Substitutions in an antibody Fv against a staphylococcal primase-like protein

The starting design is an antibody Fv set against a largely helical surface of a primase-like DNA-binding domain-containing protein from Staphylococcus. All structures and binding changes here are computed predictions, not measurements.

Target: INMDFKKFIIPQVSAKMLEEYKQDNDPVYDFKVVEFDTWNVDKVSQAIVYYRYKLFCENSGYRPLSERKFYKTFEQHLSKKWRKDRARYYSVSDLQNKVGYFEPTLLPNGEPRQSYIKVV

Starting design: VH: QVQLVQSGGGVVQPGRSLKLSCLASGYSLDNSWMNWVKQRPGRGLEWIGRIIFINGKTHYNQDFKDRFTISRDKSKNTLYLQMNSLRPEDTAVYYCARQIPLDRLDWGQGTLVTVSS VL: DIQMTQSPSTLSASVGDRVTITCKASENVLKLLSWYQQKPGKAPKLLIYGASNLQTGVPSRFSGSGSGTDFTLTISSLQPDDFATYYCGQFYGVTTTFGQGTKVEVK

Co-folded model of the target and the binder:
Amino acid sequence: INMDFKKFIIPQVSAKMLEEYKQDNDPVYDFKVVEFDTWNVDKVSQAIVYYRYKLFCENSGYRPLSERKFYKTFEQHLSKKWRKDRARYYSVSDLQNKVGYFEPTLLPNGEPRQSYIKVV
Amino acid sequence: QVQLVQSGGGVVQPGRSLKLSCLASGYSLDNSWMNWVKQRPGRGLEWIGRIIFINGKTHYNQDFKDRFTISRDKSKNTLYLQMNSLRPEDTAVYYCARQIPLDRLDWGQGTLVTVSS
Amino acid sequence: DIQMTQSPSTLSASVGDRVTITCKASENVLKLLSWYQQKPGKAPKLLIYGASNLQTGVPSRFSGSGSGTDFTLTISSLQPDDFATYYCGQFYGVTTTFGQGTKVEVK
């Protein structure tokens, strides 16, 4: 189960060693680093983030968390540069160009969607 | 400018081993998926496998799983392909490719491997 | 594994022709399909990603369409630079599969 427990016991566990342990055992963190952090967006719907996380898991061989568990875990990794609020979206293709493919029906035109919004 | 620079190819005898390298310059591979792709002379593209660079998790084309191993060295920003028990049909150009999620491949220049007596 | 069947295998065409290449997946791949161009002695070059998105720097005469299992690459007016071999690639799931290729050659 915990392949890195003995690494974690090693004296003088550094912040770097702890971060490497988290990476090995946290597919949500891996998704954030590999996808979310590269998206260069000012806002993104929670539903879109979860859709992309599920694709990441499928492409990486991970079993995805439920939607509720994902949001809770993912938000623990978000910096204070992000806040949650409702936002509206008017172009599926503009967002897809930045985050990749997602089902267009997840982003109804002009409808308020719970979102992660970048704090300036 | 981002570049994938490949090395390690050459002529080898059947039954021997060879390790190919793919070095990224201009950026870190830590948040990248990296692929190896084989192309025999006059033939199509054949996917070998993929590694998630940050955590080292791999997936393989079943046809290569027994003899080929993908690995990486984060400190050297380098991807590797270890090829064992080489056969004449392994004669090919081997490409490394950075995958930009989920379906965009950015290819290295390719490395020729020739397996011949 | 998801199999990709590309057709035709070879296509003879003249400059100015409209060229259509198809790719059929054995299973639903959503829009996780890309198109590559390859010339002899060179690495493949990305043309289209996400089934229909044109990669930066690729001429607008190239377009892609499709979703699910059936995909099409179209060259609206073939140019001399477009004689090459074309591949589709699917990226759904833990493996990647390429079509066998379509060679577009001078009529």

Numbering is sequential along each chain. VH CDR-H1 and CDR-H2 cover target D30, V33, V34 and F56 through Y62, while CDR-H3 reaches target E35, R52 and L55. VL CDR-L1 rests against target Y101, and the CDR-L3 backbone hydrogen-bonds to target N59. Each mutant is made from the current lead, initially this design, and compared with it.

1. VH P101, in CDR-H3, lies against target V34 and E35. Is predicted binding lower or higher after P101V? Neither; it is essentially the same, and the lead stands. Valine only grazes target R52, V99 and G100, while VH R104 gains a hydrogen bond to the target N97 backbone. These changes may simply offset the lost packing.

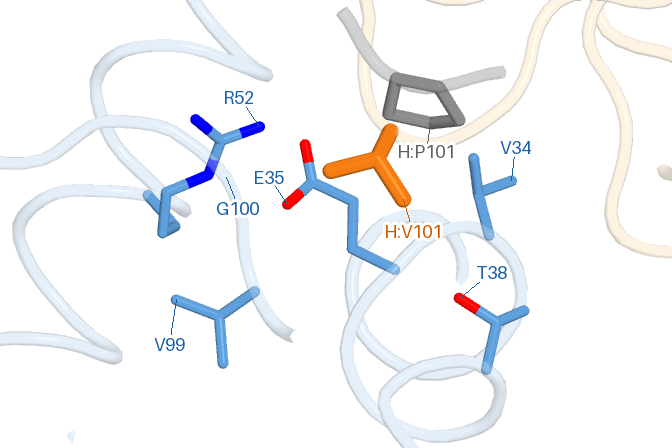
VH P101V near target V34, E35, R52 and V99, with the old side chain gray, the new one orange and target residues blue. In every panel, a dashed line is a polar contact in that particular model; the discussion ignores those that don't recur across predictions.

2. VL G93, in CDR-L3, hydrogen-bonds through its backbone to target N59. What does G93L do to the modelled strength of the complex? It weakens it, and leucine is rejected. The mutant cannot be placed reliably, so its contacts are unknown. Glycine may allow a close approach or backbone shape that a side chain prevents.

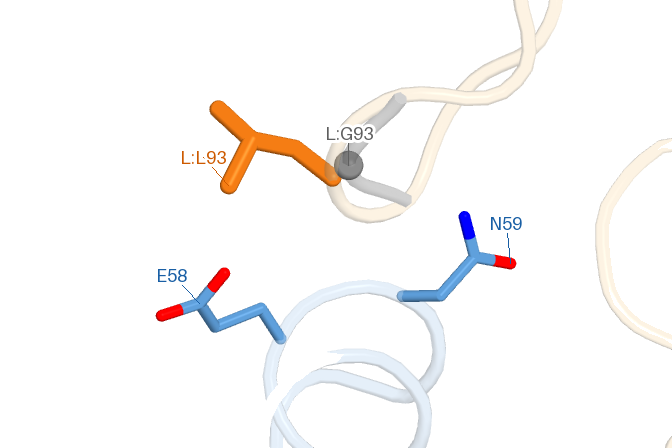
VL G93L beside target E58 and N59.

3. VH P101 still touches target V34 and E35. Does P101H gain or lose predicted affinity? It gains a great deal and becomes the current lead. H101 hydrogen-bonds through its backbone to target R52, bonds to the target K98 backbone, and nestles against target V99 and G100. VH N31 also gains a bond to the target V33 backbone, though VL Y92 loses its bond to target E58. The polar ring probably bridges two stretches of the target in a way proline and valine cannot.

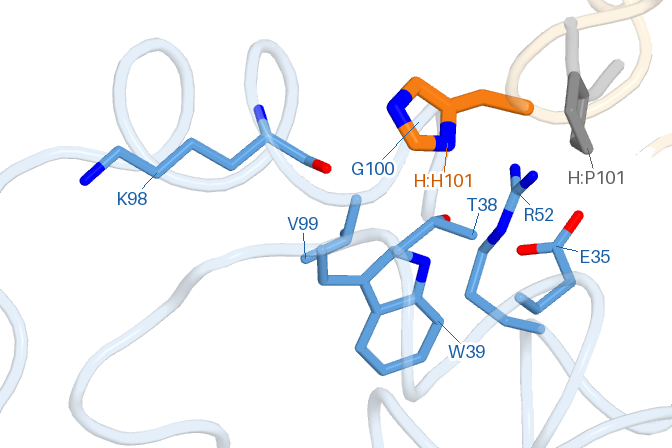
VH P101H among target E35, R52, K98, V99 and G100.

4. VL L32, in CDR-L1, meets target L55. Is L32I expected to be a help, a hindrance or neither? Neither, really, so leucine stays. Isoleucine keeps the contact, with small gains and losses elsewhere. Either isomer seems to suit this hydrophobic spot.

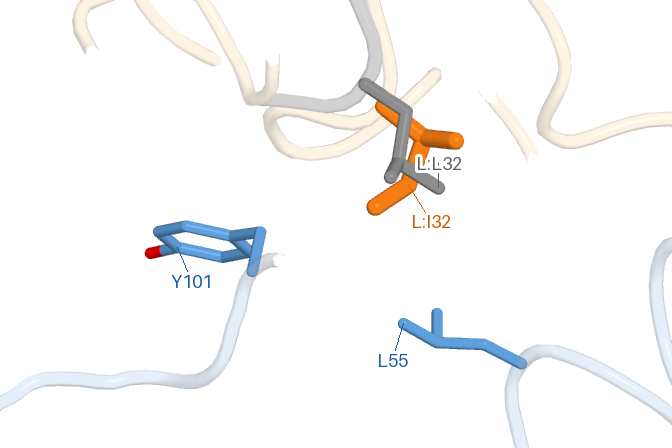
VL L32I near target L55 and Y101.

5. VH L102, in CDR-H3, fits against target R52, L55 and N59. Briefly, what is predicted for L102I and binding? No real effect, and the lead is unchanged. Isoleucine retains only target L55, suggesting that this hydrophobic contact matters more than the others.

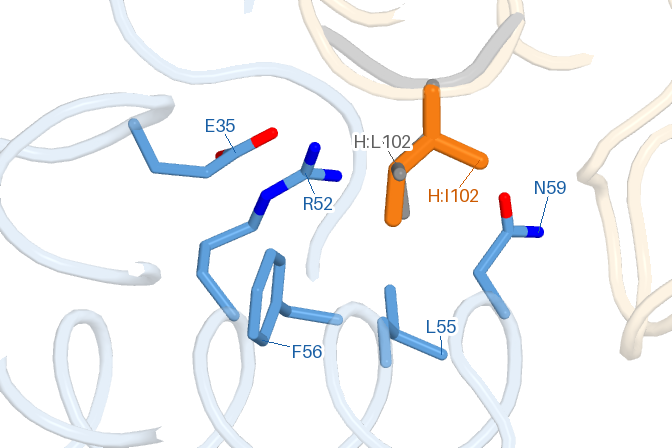
VH L102I near target R52, L55 and N59.

6. VL L32 touches target L55, framework VL Y49 hydrogen-bonds to target N97, and the VL G93 backbone bonds to target N59. Do L32P, Y49I and G93N together weaken or strengthen the computed association? They weaken it greatly and are all discarded. No dependable binding arrangement emerges. Proline could distort CDR-L1, isoleucine lacks tyrosine's hydroxyl, and asparagine could crowd the glycine site, but the blame cannot be apportioned.

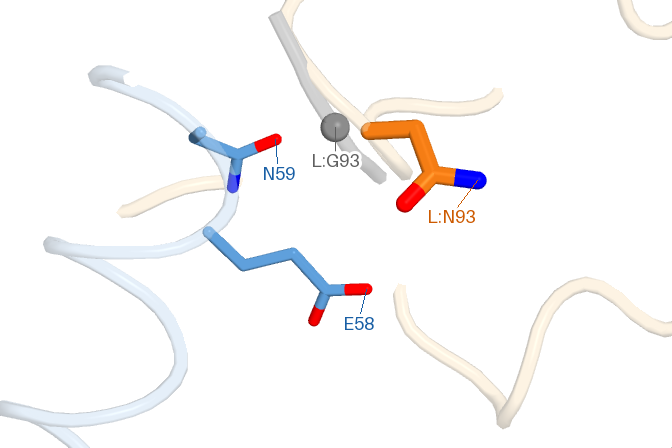
VL G93N beside target E58 and N59.

7. In CDR-H2, VH R50 brushes target N59 and VH I52 contacts target F56; in CDR-L3, VL Y92 leans on target E58. Is predicted binding lower or higher after VH R50T, VH I52F and VL Y92L? Far lower, and none is kept. The mutant's position on the target is uncertain. Phenylalanine might crowd target F56, and the other substitutions remove long polar side chains, but no mutant separates these effects.

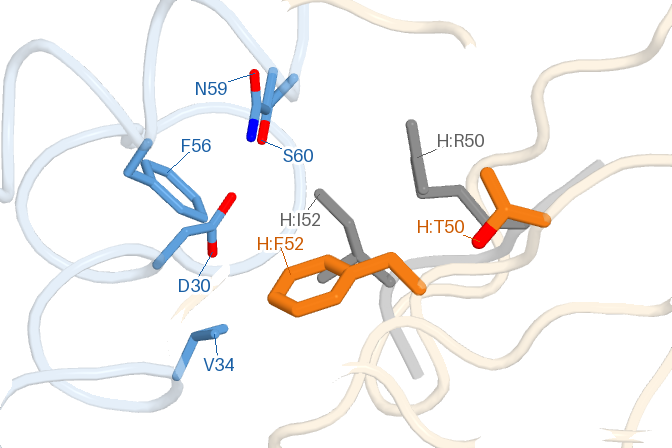
VH I52F and R50T near target V34, F56 and N59.

8. VH N31, in CDR-H1, hydrogen-bonds to the target V33 backbone and touches target T38. What does N31L do to the modelled strength of the complex? It weakens it sharply, so the lead holds. Leucine contacts target V33 and T38 without the hydrogen bond, and VH I52 leaves target F56. These changes hardly explain so large a drop; the site may prefer a polar side chain.

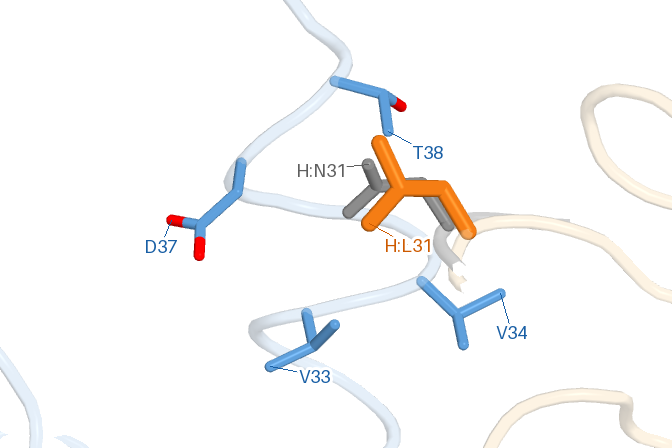
VH N31L near target V33, D37 and T38.

9. VH N31 again starts with its bond to target V33 and contact with target T38. Does N31Q gain or lose predicted affinity? It gains, becoming the current lead. Glutamine touches both residues, and VH I54 picks up target D30. The hydrogen bond and the VH I52 contact disappear just as with leucine, so those losses alone cannot explain leucine's result. Polarity, perhaps suited to nearby target D37 and T38, is the likelier difference.

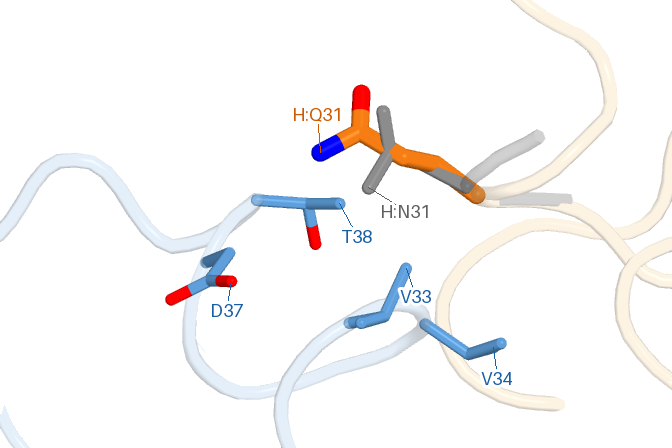
VH N31Q near target V33, D37 and T38.

10. VH W33, in CDR-H1, covers target F56, N59 and S60; VH K57, in CDR-H2, touches target Y62; and VL L30, in CDR-L1, skims target Y51, L55 and Y101. Are VH W33Y, VH K57R and VL L30I together expected to help or hinder? They help, and all enter the current lead. Y33 contacts target V34, E35 and F56 and hydrogen-bonds to E35. R57 keeps target Y62 and adds bonds to the target S60 and G61 backbone, while I30 settles against target Y101. Meanwhile VH H101 shifts from target T38 and W39 toward K98 and G100. Several of these changes could contribute, and this mutant cannot distinguish them.

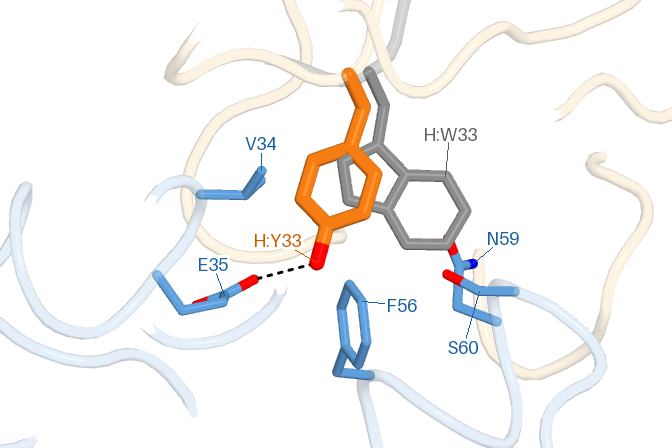
VH W33Y among target V34, E35, F56, N59 and S60.

11. VH H101 hydrogen-bonds to target R52 and K98 and lies along target K98 through G100. Briefly, what is predicted for H101P and binding? It impairs it, so histidine stays. Proline makes only glancing contact with target R52. VH Y33 trades its bond to target E35 for one to S60, and VH R50 loses its bond to target N59. Histidine thus appears to support neighbouring contacts as well as its own.

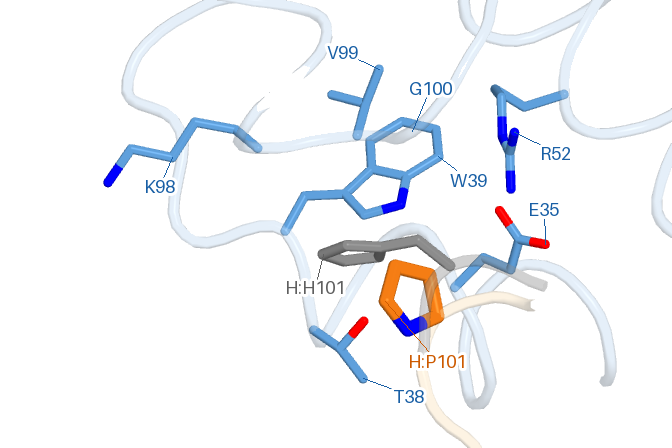
VH H101P among target E35, R52, K98, V99 and G100.

12. VH R57 bonds to the target S60 and G61 backbone and touches target Y62. Does R57K weaken or strengthen the computed association? It does neither, and arginine remains. Lysine keeps only the Y62 contact, so the extra bonds seem dispensable. The gain in mutant 10 therefore more likely comes from VH W33Y, VL L30I or both.

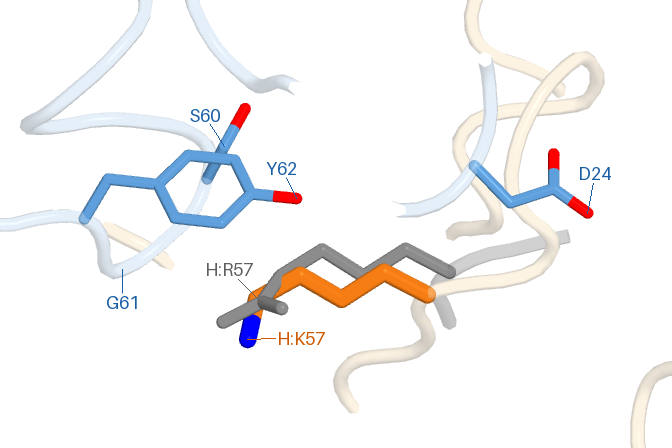
VH R57K near target S60, G61 and Y62.

13. VH Q31 rests against target V33 and T38. Is predicted binding lower or higher after Q31R? Essentially the same, so glutamine is retained. Arginine makes only light contact with target V33, V34 and T38, which fits the idea that polarity matters more here than close packing.

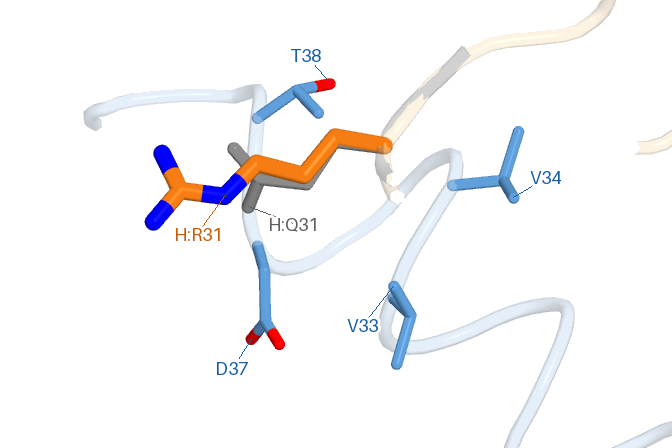
VH Q31R near target V33, V34, D37 and T38.

14. VL V94, in CDR-L3, sits loosely beside target E58 through G61. What does V94I do to the modelled strength of the complex? Nothing notable, and valine stays. Isoleucine reaches target G61 and VL Y92 gains contact with target L55, but this extra packing apparently adds little.

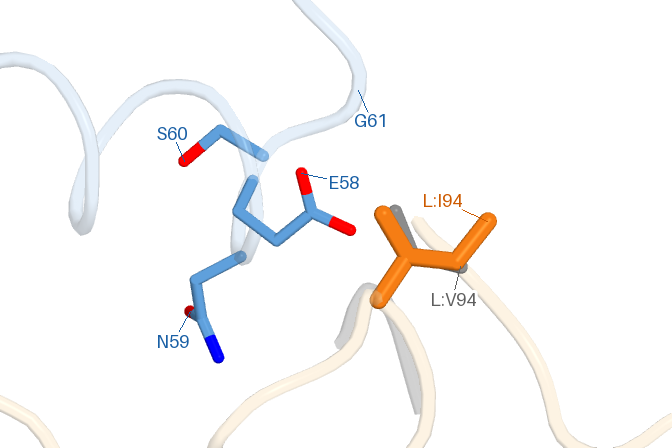
VL V94I beside target E58, N59, S60 and G61.

The best design overall is mutant 10, carrying VH N31Q, W33Y, K57R and P101H with VL L30I. It is predicted to bind far better than the starting design, with a confidently modelled interface.

Final design: VH: QVQLVQSGGGVVQPGRSLKLSCLASGYSLDQSYMNWVKQRPGRGLEWIGRIIFINGRTHYNQDFKDRFTISRDKSKNTLYLQMNSLRPEDTAVYYCARQIHLDRLDWGQGTLVTVSS VL: DIQMTQSPSTLSASVGDRVTITCKASENVIKLLSWYQQKPGKAPKLLIYGASNLQTGVPSRFSGSGSGTDFTLTISSLQPDDFATYYCGQFYGVTTTFGQGTKVEVK

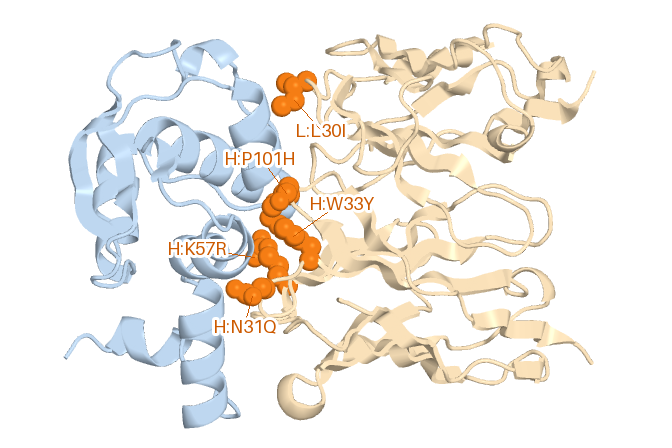
The whole final complex, with the target pale blue, the binder pale orange and side chains that differ from the start as orange spheres.

For this target, the predictions favor histidine at VH 101, linking target R52 to K98 through G100, and a long polar side chain, glutamine or arginine, at VH 31 beside target V33 and T38. Leucine or isoleucine at VH 102 and VL 32 covers target L55, and lysine or arginine at VH 57 meets target Y62. VH Y33 at target E35 and F56 and VL I30 at target Y101 are favored as a pair, their separate contributions untested. Glycine is preferred at VL 93, where the backbone bonds to target N59. The predictions argue against leucine at VH 31 or VL 93, proline or valine in place of VH H101, and the combined substitutions of mutants 6 and 7.